A binder to this site on a PadR family transcriptional regulator from Alphaproteobacteria has to reconcile two kinds of chemistry. Aromatic and proline rings offer surfaces to bury, while the charged groups beside them need either water or a polar partner. Mutants of a nanobody (VHH) were assessed against this surface. All structures and changes in binding are predictions of a computational model, not experimental observations.

Target sequence: MARRSNISRQTRTALAALCERPRDWHYGYDLMERTGIASGTLYPMLIRLCDQGNLEARWVPSPHEGRPPRHAYRLTASGLALARDNAPGDAPTPQHSKGFAV

Starting nanobody: QVQLVESGGGLVQPGGSLRLSCAASGFNLDDSWMNWVRQPPGKGLEWVSGIIVLVGLTTYADSVEGRFTIIRDNDKKMVYLQMTSLKTEDTAVYYCARYPALDPDSDDYHEGQGTQVTVSS

In silico complex, binder last:
């Protein structure tokens, strides 16, 4: 069994969720729902991954007037490699799960 | 119960400055997406600025970037909007708004009563 020092279980869970659709932008709130990780843990984790160069982030304007933009995240090439190195199990990345149509 | 109370509005000349305050109670400010939204006379709501309080991450509408600064004070349960280089088009009622669970699309948001800002010669 390969060990992944310095990568928490919750970080592995978040990376796996991002890796299900690695070319898509993922909103922080949607990641909270998919992973079950509370905002107080997830948002600092996402910011750290951005600081490390493993995620990129952008603000996406709301389609609704008066509403705030969403903060969205996507794996960089480095982040994709990190996610693959820390996937649960040894199998190649499976086909991604069905994502939300929004 | 969630309460948001805005203050600090007033009449200023173009080029002037104001600092709006939002006193927050009845919820954990750290769990909040806090925002300023404004309503110019005869117009709909316009989002101005927001902060993800837990991590201090800020964002601004293009029309105010570089002139306005959103500020948190978690100890005092306050959010501020420091406005500088004010223009007549900044005239509006300004509202402080909280979105729970960091969801900007939630119907379960709260806003205060608003504070009037008038920028006029």
């Amino acid at each position: 069994m390969a060990r992944r020092s310095n990568i928490s279980r919750q970080t592995r869970t978040a990376l796996a969720a991002l890796c299900e659709r690695p070319r898509d932008w993922h909103y922080g709130y949607d990641l909270m729902e998919r992973t079950g990780i509370a905002s107080g843990t997830l948002y600092p984790m996402l910011i750290r991954l951005c600081d490390q160069g493993n995620l990129e982030a952008r603000w996406v304007p709301s389609p609704h007037e008066g509403r705030p933009p969403r903060h969205a995240y996507r794996l960089t090439a480095s982040g994709l490699a990190l996610a693959r190195d820390n996937a649960p199990g040894d199998a190649p990345t499976p086909q991604h799960s069905k994502g939300f149509a929004v | 119960q969630v309460q948001l109370v805005e203050s600090g509005g007033g009449l200023v000349q173009p080029g002037g400055s104001l600092r709006l305050s939002c006193a927050a109670s009845g919820f954990n400010l750290d769990d909040s997406w806090m925002n300023w939204v404004r309503q110019p006379p005869g117009k709909g709501l316009e989002w101005v600025s927001g902060i993800i309080v837990l991590v201090g991450l800020t964002t601004y509408a293009d029309s105010v970037e570089g002139r306005f600064t959103i500020i948190r004070d978690n100890d005092k349960k306050m959010v501020y909007l420091q406005m500088t280089s004010l223009k007549t088009e900044d005239t509006a009622v300004y509202y402080c708004a909280r979105y729970p669970a960091l969801d900007p699309d939630s119907d379960d948001y709260h806003e205060g009563q608003g504070t009037q800002v008038t920028v006029s010669s």

Numbering is sequential along each chain and follows no antibody scheme. Mutations were always in the nanobody. Each mutant was made from, and compared with, the template, meaning the best design up to that point.

The T58F mutant ranked about level with the starting design and was not kept. Threonine and phenylalanine both only grazed target W59, so the added ring apparently found little to bury.

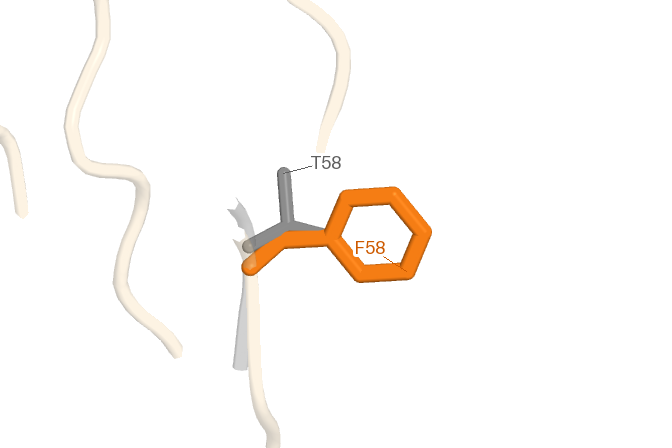
T58F, with the old side chain gray and the new one orange; target residues, blue in close-ups, are too distant to be drawn here. Throughout, dashed lines are the polar contacts of just the one model drawn; the description keeps to bonds found in a majority of the models.

With L102I/D103Y, computed binding went down. In CDR3, L102 had rested against target S39 and Y43, whereas isoleucine met M32 instead; position 103 stayed against target Y29. Binder I52 also lost target Y43 and W59, and the P104 backbone lost its hydrogen bond to target R67. The disturbance thus spread beyond the mutated sites, although neither mutation could be singled out.

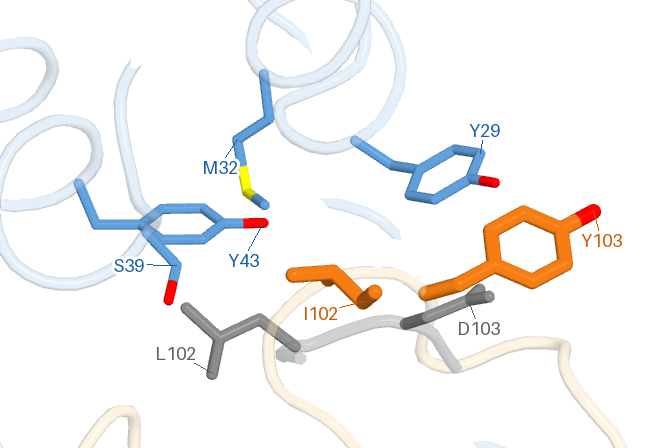
L102I/D103Y with target Y29, M32, S39 and Y43.

T59G/L102D ranked lower than the template. Glycine gave up most of the contact between binder T59 and target W59, and aspartate replaced the leucine's packing with a hydrogen bond to target Y43. Binder W47 also left target G66. The new polar bond probably could not repay the lost packing and the cost of desolvating a carboxylate.

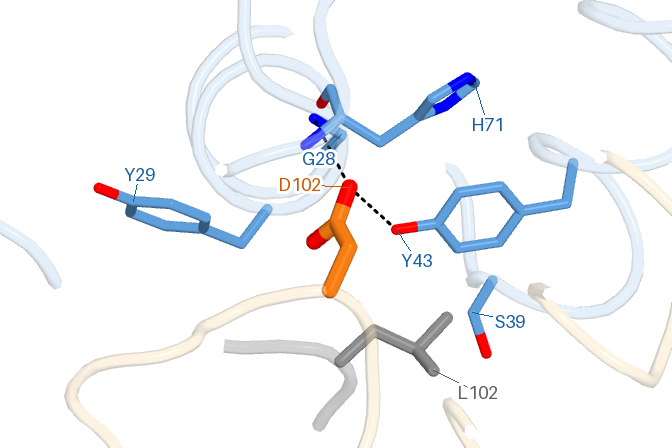
L102D with target Y29, S39, Y43 and H71.

For V55E/L102N, computed binding went down sharply. V55 had occupied a hydrophobic patch formed by target Y43, P44 and I47, with L102 also against Y43. The mutant could not be placed reliably, so its contacts were unknown, but charged and polar groups plausibly made poor cover for this helix surface.

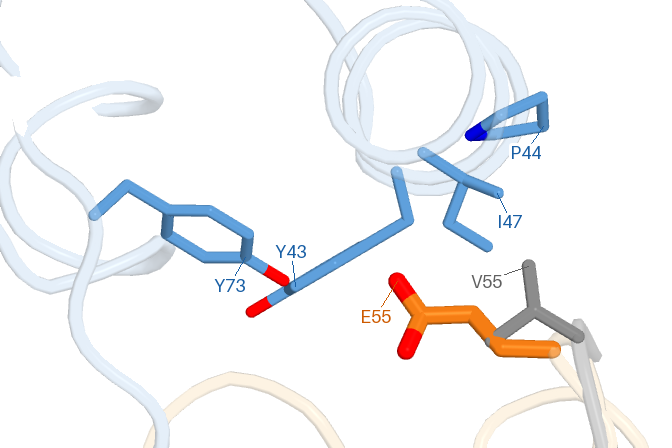
V55E with target Y43, P44, I47 and Y73.

W33V/T59Y ranked far lower and gave no trustworthy binding arrangement. In the template, W33 spanned target W59, P68 and P69, and T59 leaned on the same target tryptophan. Valine presumably could not cover what the indole had covered, though the bulkier residue at binder position 59 may have contributed.

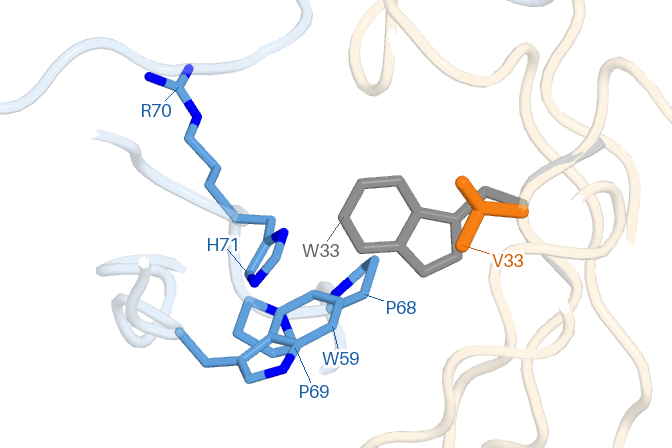
W33V, overlaid on the template's pose, with target W59, P68, P69, R70 and H71.

W33Y ranked higher and became the template. Tyrosine preserved the packing against target W59 and P68, and in place of tryptophan's packing on P69 it formed a hydrogen bond to that residue's backbone. A phenol probably suited the junction of target strand and loop because it offered both a flat face for the rings and a donor for a backbone carbonyl.

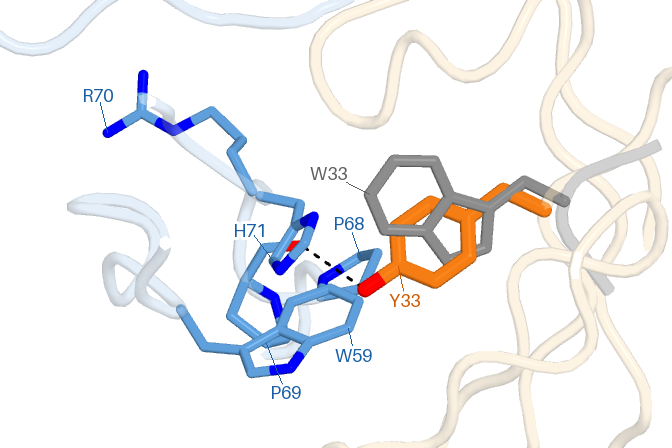
W33Y with target W59, P68, P69, R70 and H71.

On this template, L57P brought computed binding down. Leucine had lain against target W59 and H71, but proline reached only H71. The backbone of binder T58 gained a hydrogen bond to target W59, while binder W47 lost target R67. Reduced cover of the tryptophan, perhaps with proline's constraint on CDR2, seemed to outweigh the new bond.

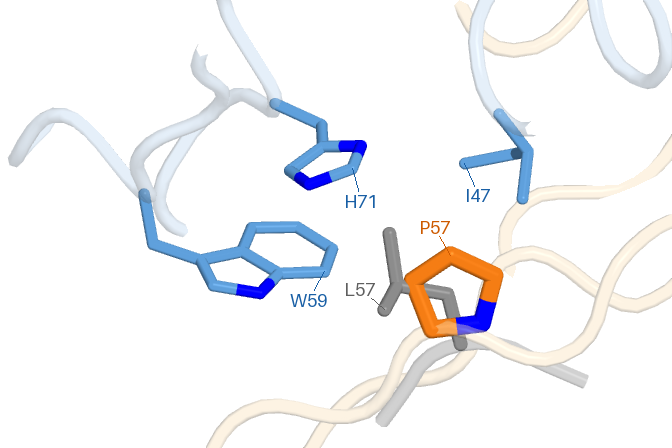
L57P with target I47, W59 and H71.

D31S/D105N left computed binding essentially unchanged and was not carried forward. D31 had only brushed target S39, and serine found no lasting partner. Asparagine at 105 lost both the salt bridge to target R70 and the backbone hydrogen bond to target R67, suggesting that these interactions had brought little net benefit.

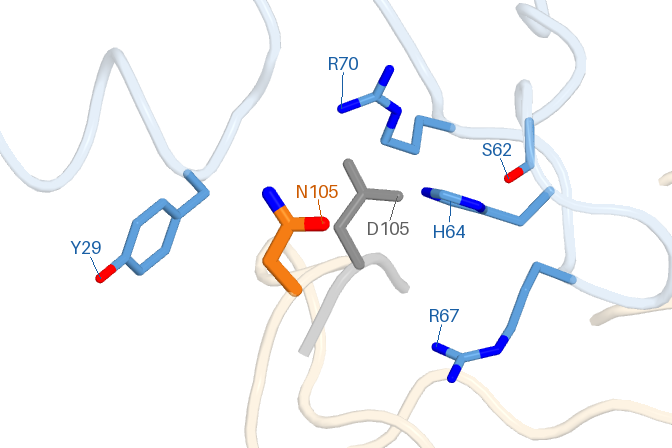
D105N with target Y29, R67 and R70.

With L102M/D105R, computed binding went up, and both mutations entered the template. L102 had by then contacted only target Y43, whereas the more flexible methionine reached S39 as well. Arginine at 105 exchanged the aspartate's bonds to target R67 and R70 for packing on target Y29 and salt bridges with target D30 and E33. Binder D107 lost its salt bridge to target R67. Better packing, the new charge pairing or both could have accounted for the gain.

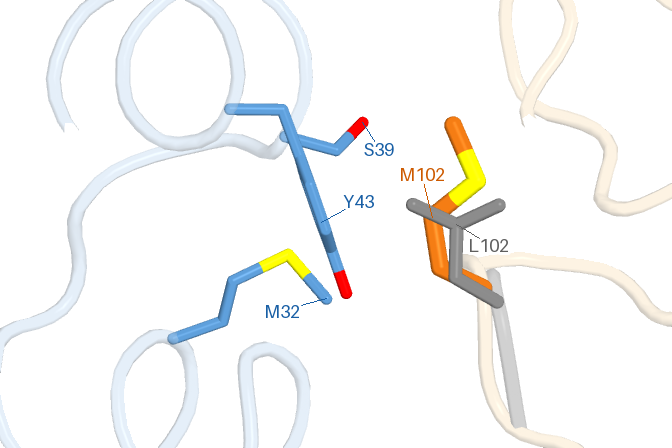
L102M with target M32, S39 and Y43.

V55I/T59I ranked below the new template. Isoleucine at 55 retained target Y43 and I47 but lost P44. At 59, isoleucine added target P69 to the existing W59 contact, and binder I52 gained target H71. The helix patch may have fitted valine better, but the paired mutations could not establish this.

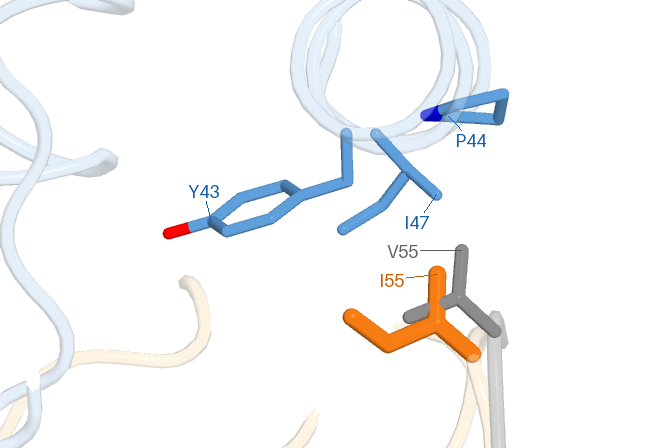
V55I with target Y43, P44 and I47.

T59I alone also ranked lower, so this mutation was unfavorable even without V55I. Isoleucine again touched target P69 as well as W59, but binder M102 lost target S39 and binder R105 came near the like charge of target R70. The larger side chain may have shifted the interface at the expense of CDR3.

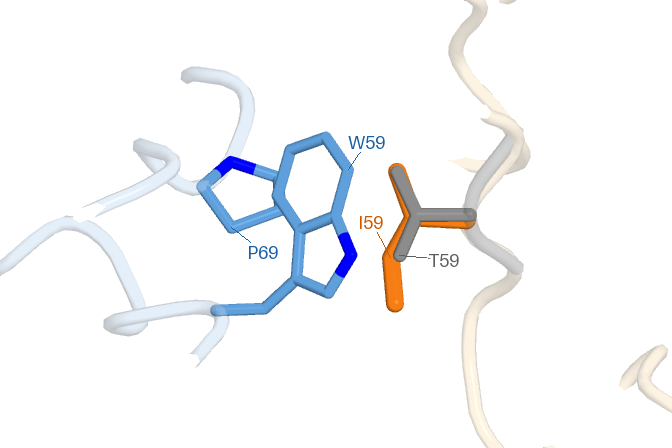
T59I with target W59 and P69.

L54I/G56N raised computed binding and was adopted as the template. The local contacts did not explain this: leucine had packed against target G40 and P44, isoleucine merely skimmed that helix, and position 56 had no stable partner before or after. Elsewhere, binder M102 gained target M32, while the R105 backbone and D107 side chain formed a hydrogen bond and a salt bridge, respectively, with target R67. The pair may have acted indirectly by letting CDR3 settle more closely.

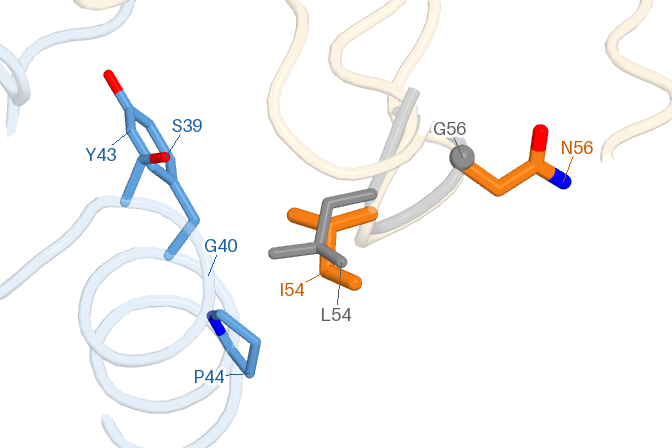
L54I/G56N with target S39, G40, Y43 and P44.

Y33M ranked lower. Methionine still lay against target W59 and P68, and binder I54 gained target Y43, but the hydrogen bond to the target P69 backbone disappeared. Hydrophobic contact alone therefore seemed insufficient to replace the tyrosine ring and its hydroxyl.

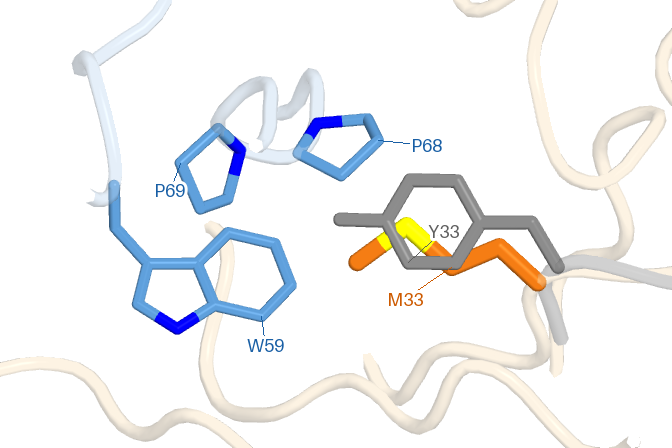
Y33M with target W59, P68 and P69.

T59S/Y99R sent computed binding far down. Serine maintained the contact with target W59, whereas arginine abandoned the tyrosine's packing on target P68 and placed a positive charge beside target R67. The target loop also lost contacts with binder W47, P104 and R105, at G66, P68 and R67 respectively. Repulsion and lost ring packing were the likeliest causes, although Y99R was not examined alone.

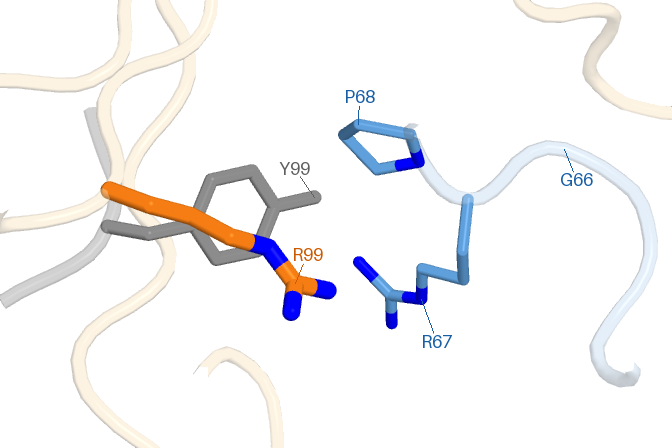
Y99R with target G66, R67 and P68.

D107W ranked about the same as the template, which was retained. Tryptophan replaced the salt bridge to target R67 with packing against that arginine. Binder R105 gained a salt bridge to target E33 but lost its Y29 packing and its backbone bond to R67, and binder P104 left target P68. These gains and losses appeared to cancel.

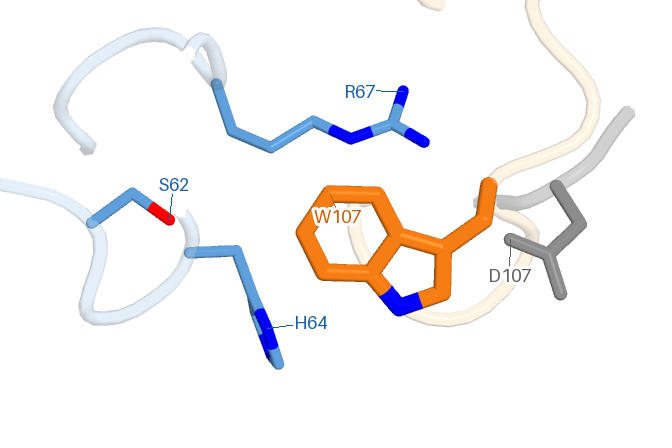
D107W with target S62, H64 and R67.

I52E/T59V ranked far below the template. I52 had bridged target Y43 and W59, but glutamate made no persistent contact; valine at 59 stayed against target W59. Binder Y33, V55 and P104 lost target W59, I47 and P68 respectively, and new contacts from Y33, I54 and M102 did not compensate. A charge between the two target aromatics probably disrupted the hydrophobic center, though the share due to T59V was unresolved.

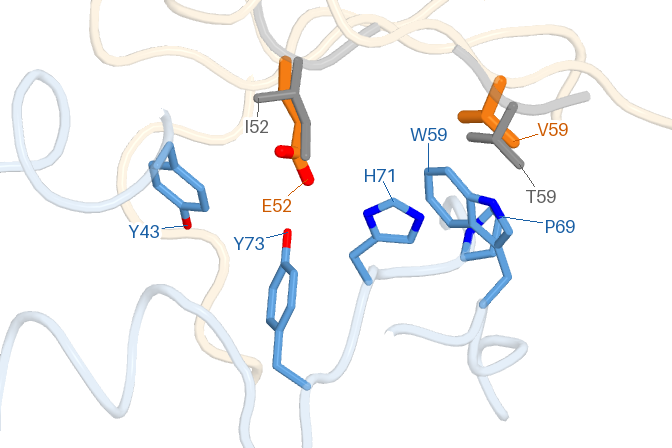
I52E/T59V with target Y43, W59, P69, H71 and Y73.

For Y33F/T59Y, computed binding went down steeply. Phenylalanine kept the packing on target W59 and P68 but lacked the hydroxyl for the P69 backbone. Tyrosine at 59 reached target P69 in addition to W59, and binder M102 lost target M32. The missing hydrogen bond and the added bulk echoed Y33M and T59I, so both may have mattered.

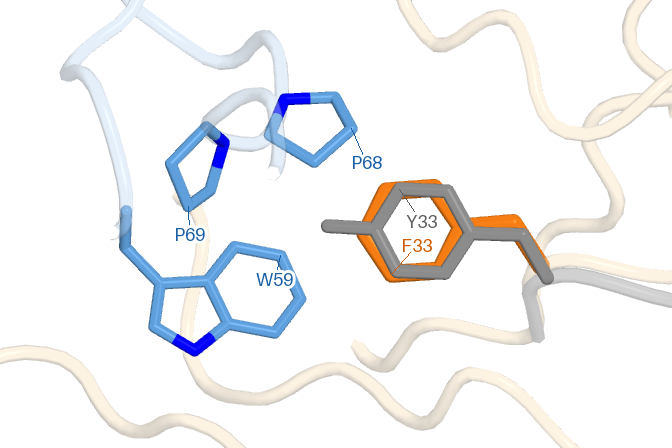
Y33F with target W59, P68 and P69.

The best design overall carried W33Y/L54I/G56N/L102M/D105R. It ranked far higher than the starting nanobody, and its interface was predicted with confidence.

Final nanobody: QVQLVESGGGLVQPGGSLRLSCAASGFNLDDSYMNWVRQPPGKGLEWVSGIIVIVNLTTYADSVEGRFTIIRDNDKKMVYLQMTSLKTEDTAVYYCARYPAMDPRSDDYHEGQGTQVTVSS

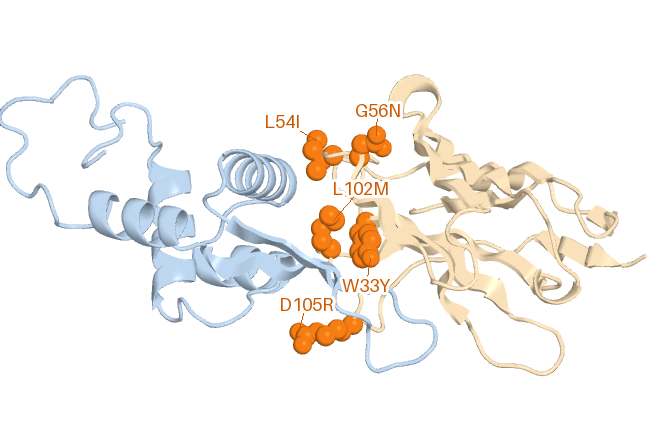
The final complex, with the target pale blue, the binder pale orange and side chains that differ from the start as orange spheres.

Taken together, the predictions favored a hydrophobic center with well-placed hydrogen bonds around it. Binder I52, V55 and L57 supplied aliphatic cover for the target surface of Y43, P44, I47, W59 and H71, and M102 extended it to target M32 and S39. At binder position 33, tyrosine was preferred to tryptophan or methionine, probably because it joined ring packing to a backbone hydrogen bond. The target loop from G66 to P69 was held by the rings of binder W47, Y99 and P104, and by hydrogen bonds from the CDR3 backbone to target R67. M102 with R105, and I54 with N56, were supported only as pairs.

Individual salt bridges seemed less important. Those of binder D105 and D107 could be given up with little change, and those of R105 were absent from the final model, where it packed against and hydrogen-bonded to target Y29. The predictions favored keeping the small threonine at binder position 59, since every mutant that replaced it ranked lower, although only isoleucine was examined alone. They disfavored proline at 57 and, on the evidence of double mutants, acidic or strongly polar side chains at 52, 55 and 102, and a positive charge at 99 beside target R67.